The binder covers a patch of a class I SAM-dependent methyltransferase from a Clostridia bacterium, where a strand and a loop lead into a helix bearing both hydrophobic and charged side chains.

Target sequence: MEFYTALGKYYDQVFPLGEAQLAFLTKYLDKPGPVADLACGTGTYARALGERGYAVAALDLDGEMVRQAKEKTKGLPVTVFRADMREAAFLLREKGPFAGAFCIGNSIVHLSSLEEIAALCQDVAGLLKPGGVFIVQTVNYDWVLAERVAQLPPIITEEVRFVRKYIYEKPGDPIEFRGELTYSAGEGSKTLVNSVQLLPLLSGELQEALAGAGFKEISLYGNFQEAPHSIKTPATVALARK

Starting minibinder: QNSAYKLSRDEREQVFAFTQKLKKKKKKKAGKEFTDDDQQKVYDLYRQFLEEFRKNGGKSFPSLLEEVAAALQ

All structures and effects on binding are computed, and none has been measured. Changes refer to the binder; their contact partners belong to the target.

## Candidate 1

T19->Y/V42->L/Y43->W/Y46->N alters two residues without steady contacts and two interface tyrosines. Y43 packs against target A83, E87, F90 and L91 and hydrogen-bonds to the D84 backbone; Y46 rests on E87. The candidate ranks lower and cannot be placed reliably. Tryptophan may fit the Y43 site poorly.

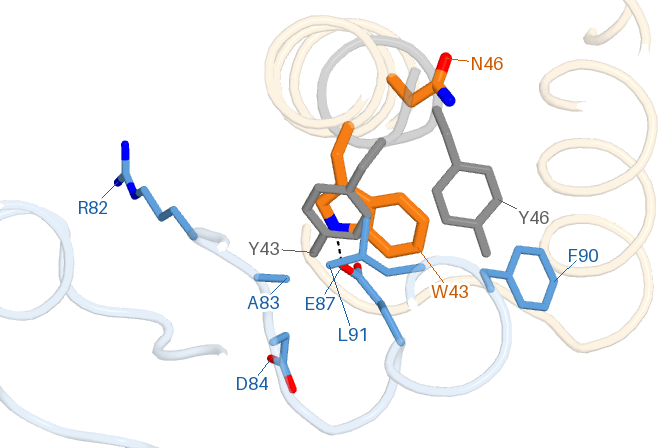
Y43->W/Y46->N near target D84, E87 and L91, with old side chains gray, new ones orange and target residues blue. Here and below, any dashes link polar atoms that lie close in one sampled model; the text counts only contacts that most of the models share.

## Candidate 2

K23->R replaces a helix 1 lysine that forms a salt bridge with target E94. The change is predicted to be neutral and is not kept. Arginine preserves the bridge and adds packing, so either cation seems adequate.

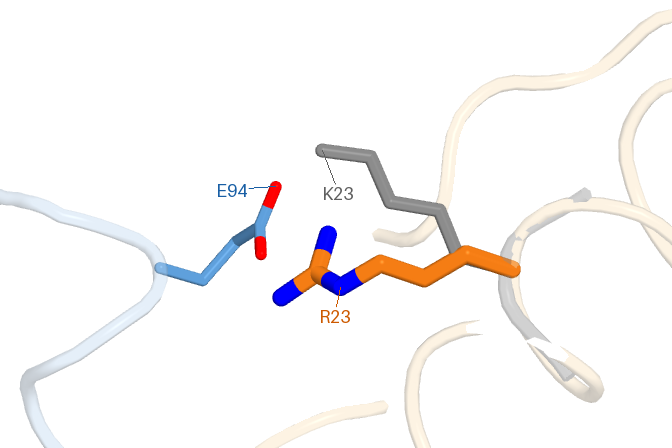
K23->R beside target E94.

## Candidate 3

In Y5->F/V42->K/Y43->H, loop residue Y5 grazes target E87, V42 has no steady partner, and Y43 lies against L91 and its neighbours. The candidate ranks far lower, with no dependable pose. The smaller, more polar histidine may cover this patch poorly.

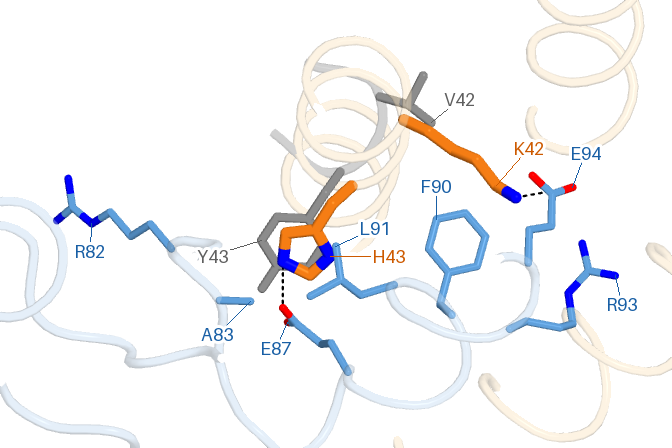
Y43->H/V42->K near target A83, F90 and L91.

## Candidate 4

F34->H/D36->E/Q40->M/V42->M involves the strand contacts. D36 hydrogen-bonds to target T79 and pairs with K95, while Q40 packs on F81 and hydrogen-bonds to the R82 backbone. F34 only brushes E94, and V42 is free. The combination is predicted to impair binding severely, and its placement is uncertain. Methionine cannot reproduce the glutamine's hydrogen bond, which may contribute.

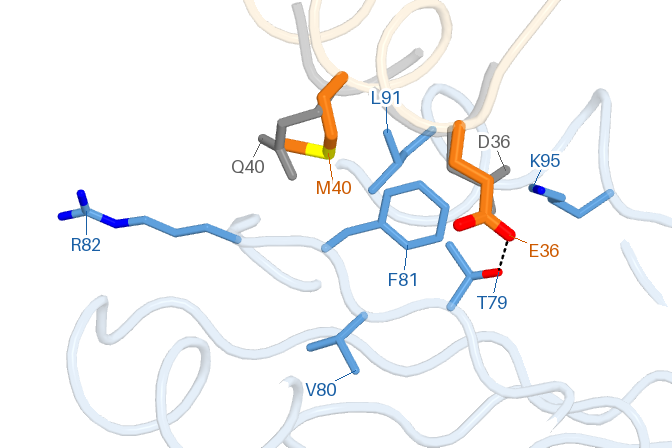
D36->E/Q40->M near target T79, F81, R82 and K95.

## Candidate 5

T19->R/D36->L/Y43->H/L50->R replaces the partners of target K95 (D36) and D84 (Y43), along with T19 and L50, which make little or no contact. It is far inferior by the score and has no reliable pose. Losing the aspartate's charge and the tyrosine's ring together is a plausible cause.

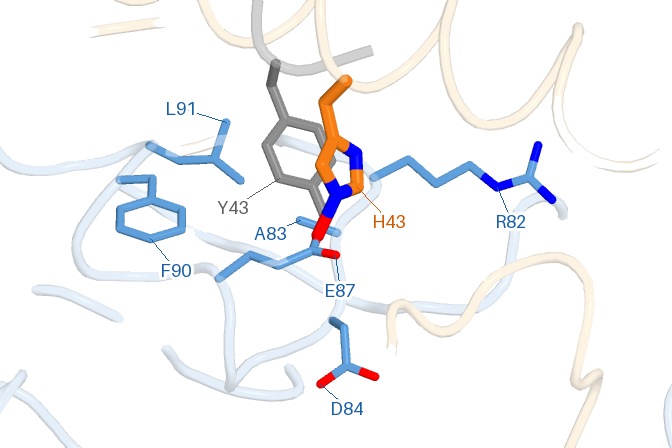
Y43->H near target A83, D84 and L91.

## Candidate 6

In F16->W/T19->H/Q20->K/Q40->I, F16 packs on target R93, T19 is free, and Q20 and Q40 hydrogen-bond to E94 and the R82 backbone, respectively. The modelled interaction gets much weaker, leaving the pose unresolved. Isoleucine's inability to make that backbone bond is one possible factor.

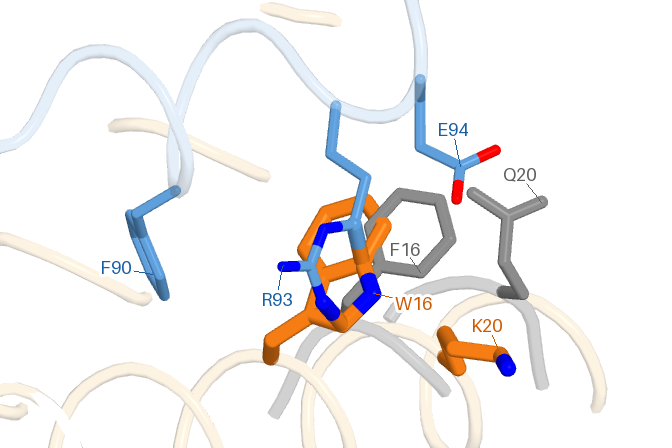
F16->W/Q20->K near target F90, R93 and E94.

## Candidate 7

R9->K/F16->Y/Q20->L/Q39->L again alters the contacts with target R93 (F16) and E94 (Q20). R9 has no steady partner; Q39 packs on F81 and hydrogen-bonds to the L91 backbone. The candidate ranks higher and becomes the current lead.

L39 packs on target F81 and E94, Y16 stays on R93, L20 skims E94, and K9 remains free. Nonpolar packing may outweigh the lost hydrogen bonds, though no change is isolated.

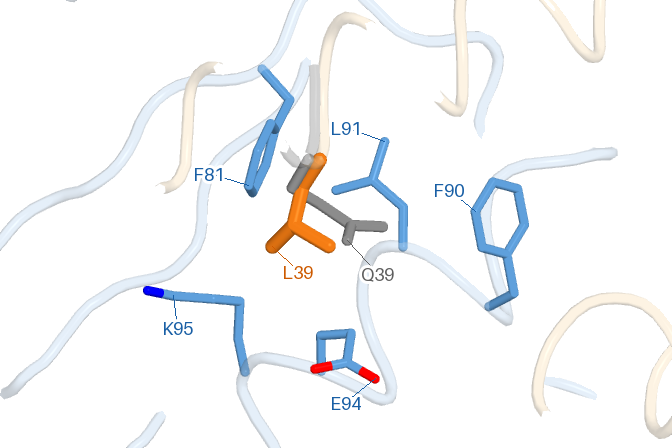
Q39->L among target F81, L91 and E94.

## Candidate 8

T19->V alters a helix 1 residue that now lightly touches target F90 and E94. It is predicted to improve binding and is carried forward. V19 packs on target F90, as does binder L39. Swapping a hydroxyl for a methyl probably suits the aromatic neighbour.

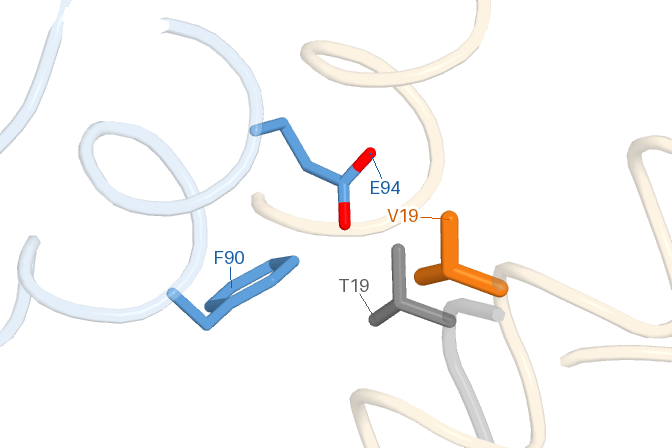
T19->V beside target F90 and E94.

## Candidate 9

Y16->F/K41->E/K59->Q restores phenylalanine where Y16 packs on target F90 and R93; neither lysine has a steady contact. The candidate is superior by the score and becomes the current lead.

The binder shifts, and F16 packs on target F90 and L91, a setting that may favor a ring without a hydroxyl. Binder K9 reaches F90 and takes over the D123 salt bridge from R12, which now pairs with E87. Binder V15 and V19 leave F90. The credit cannot be assigned to one change.

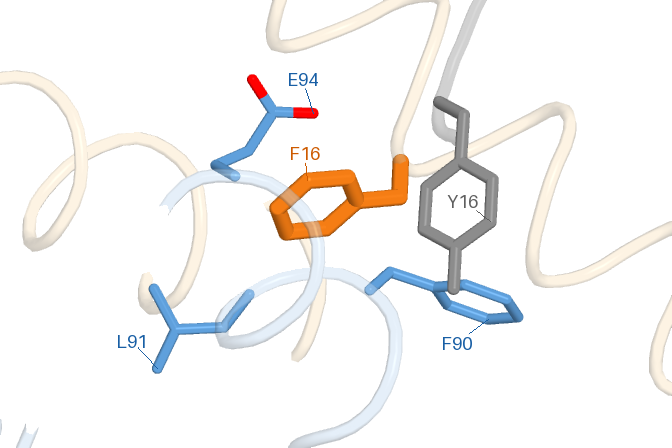
Y16->F near target F90 and L91, with the old binder superimposed on the new pose.

## Candidate 10

F18->L/K29->R/S63->A/A70->K alters positions in helices 1 and 3 that lack steady target contacts. The set is predicted to be beneficial and is retained. The new residues also make no steady contact, so the interface does not explain the gain.

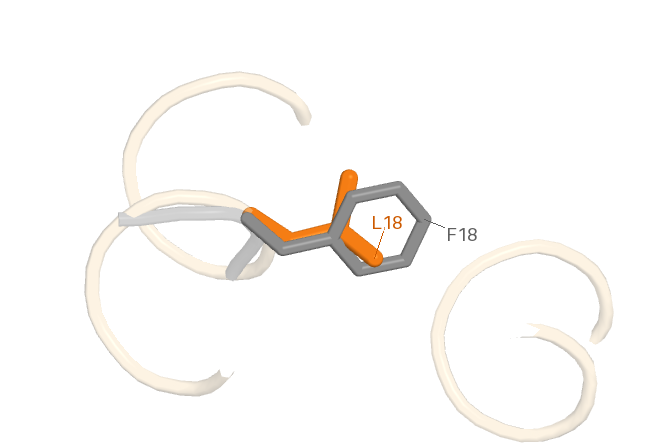
F18->L, with no target residue close enough to draw.

## Candidate 11

E13->Q/L20->K/Q40->I/Y46->S spans both interface helices. E13 pairs with target R93, L20 packs on E94, Q40 bonds to the R82 backbone, and Y46 hydrogen-bonds to E87; E13 and Y46 also touch F90. The candidate ranks far below the current lead, without a trustworthy pose. Several polar interactions are probably sacrificed at once.

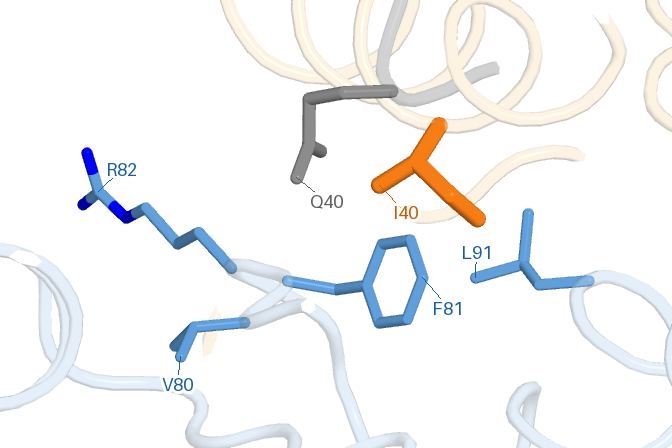
Q40->I near target F81 and R82.

## Candidate 12

In R12->K/K24->H/D36->Q/L39->Y, R12 pairs with target E87, K24 grazes E94, D36 engages T79 and K95, and L39 packs among F81, L91, E94 and K95. The modelled interaction gets weaker.

K12 keeps its salt bridge and H24 has no steady contact, while Q36 offers target K95 a hydrogen bond in place of a charge pair. Y39 loses L91, and binder Q40 loses F81, suggesting that the ring fits less well.

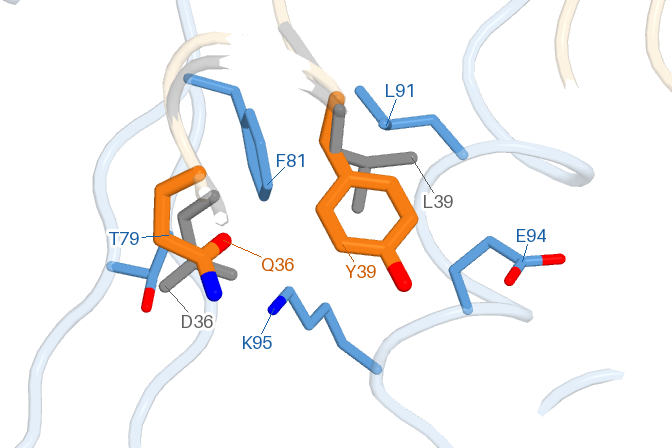
L39->Y/D36->Q near target T79, F81, L91 and K95.

## Candidate 13

R12->V/E13->D/Y43->R alters the salt-bridge partners of target E87 and R93 and the tyrosine lying on A83 and L91. It is predicted to be strongly deleterious, and no convincing pose emerges. Valine cannot pair with E87, and arginine may suit the nonpolar patch poorly.

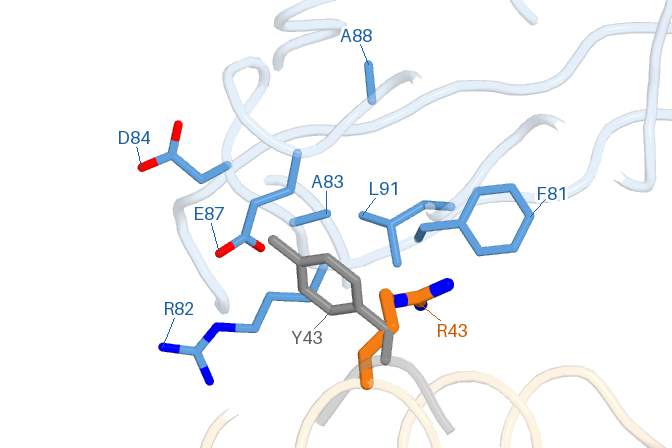
Y43->R near target A83, D84 and L91.

## Candidate 14

L20->R replaces the leucine packed against target E94. The candidate ranks much lower. Despite the nearby acid, R20 finds no steady partner, and the binder shifts. Binder D36 and Y43 gain packing on target F81 and F90, respectively, but the K9 and R12 salt bridges disappear. Leucine apparently helps hold helix 1 in position.

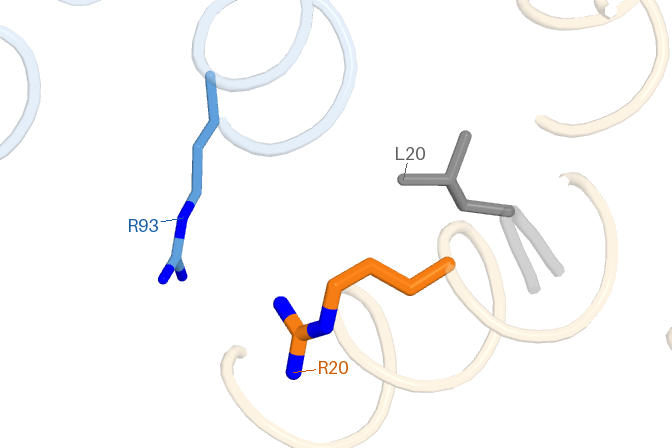
L20->R near target R93, with the old binder superimposed on the new pose.

## Candidate 15

L39->W enlarges the residue seated among target F81, L91, E94 and K95. It is inferior by the score. Like tyrosine, tryptophan loses L91. Binder R12 and Y43 gain contacts, but L20, Q40 and R47 lose packing, consistent with a ring too bulky for the site.

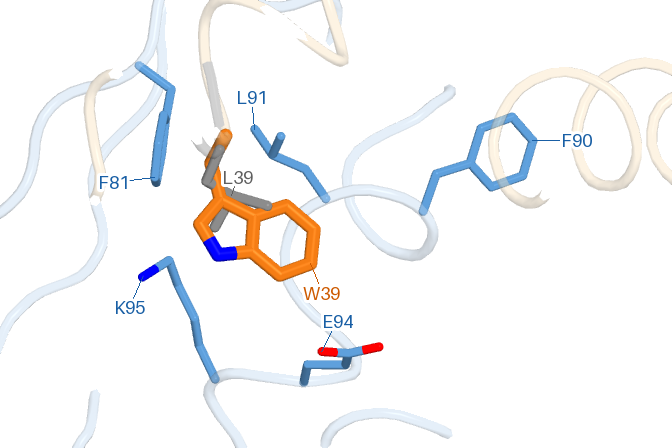
L39->W among target F81, L91, E94 and K95.

## Candidate 16

R12->A/D36->F/Y43->R/R47->L replaces both arginines touching target E87, the aspartate paired with K95, and the tyrosine on A83 and L91. The modelled interaction gets far weaker, with no reliable placement. Lost charge pairing and aromatic packing may both contribute.

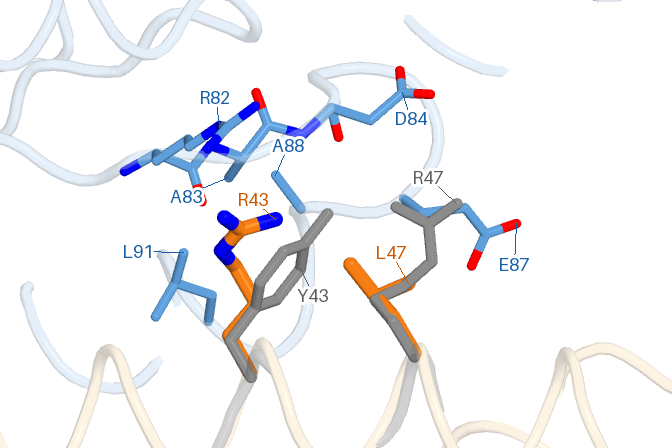
Y43->R/R47->L near target D84, E87 and L91, with the variant superimposed on the earlier pose.

## Candidate 17

In R12->L/L39->F/Q40->R/Y43->F, R12 pairs with target E87, L39 and Q40 pack on F81, and Q40 and Y43 bond to the R82 and D84 backbones. The candidate ranks far lower and its pose is uncertain. Another ring at 39, or a positive charge beside target R82, could be responsible.

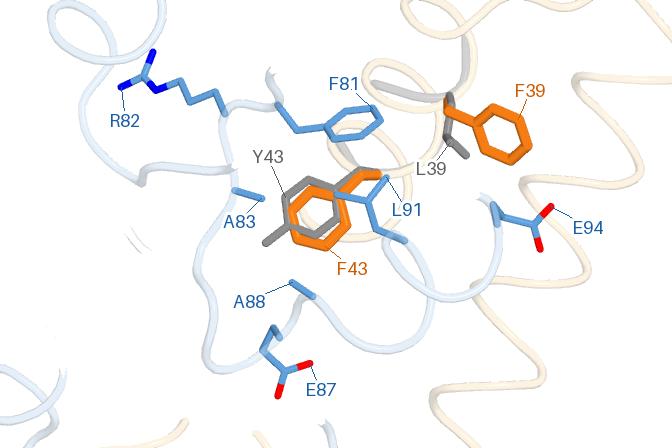
Y43->F/L39->F near target F81, A83 and L91, with the variant superimposed on the earlier pose.

## Candidate 18

K9->Y/K24->R/Y43->F alters K9, which touches target F90 and pairs with D123; K24, at the edge of E94; and Y43, bonded to the D84 backbone. The combination is predicted to be neutral and is not adopted.

Y9 keeps target F90 but loses D123. F43 gives up the backbone bond yet packs on A83, E87 and L91. Binder R24 and R47 gain salt bridges to E94 and E87, while R12 and Y46 lose their polar bonds to E87. Gains and losses may cancel.

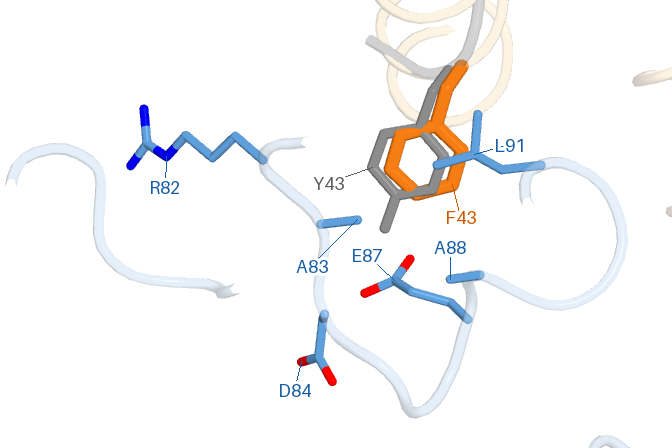
Y43->F near target A83, D84, E87 and L91.

## What the target favors

Candidate 10, which inherits from candidates 7, 8 and 9, is the best design. It ranks far above the start and has a confidently predicted interface.

Final sequence: QNSAYKLSKDEREQVFALVLKLKKKKKKRAGKEFTDDDLQEVYDLYRQFLEEFRKNGGQSFPALLEEVAKALQ

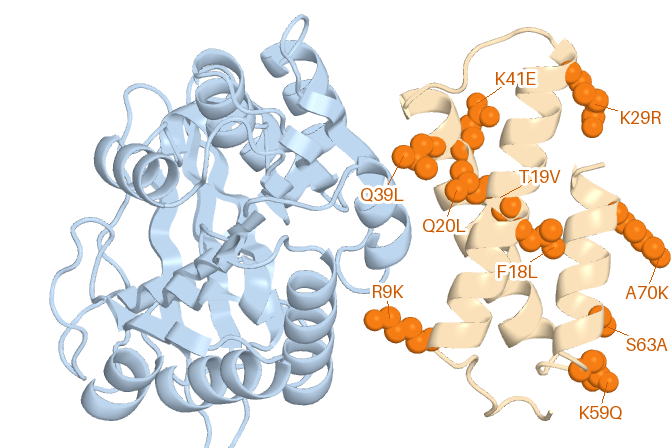
The final complex, with the target pale blue, the binder pale orange and side chains that differ from the start as orange spheres.

The predictions favor nonpolar coverage of target F81, F90 and L91 by binder F16, L39 and Y43, with L20 against E94. At 43, phenylalanine appears tolerable, whereas every combination containing histidine, arginine or tryptophan ranks lower. Valine at 19 helps when introduced, although its F90 contact does not survive the later shift.

Around this core, the favored design matches the target's charges: binder K9 with D123, R12 with E87, E13 with R93, and D36 with K95. Binder Q40 hydrogen-bonds to the R82 backbone and Y46 to E87. These roles are less certain, because none is tested alone and some bonds can be traded.

The predictions argue most directly against arginine at 20 and tryptophan at 39, and more tentatively against other rings at 39 or removing several polar contacts together.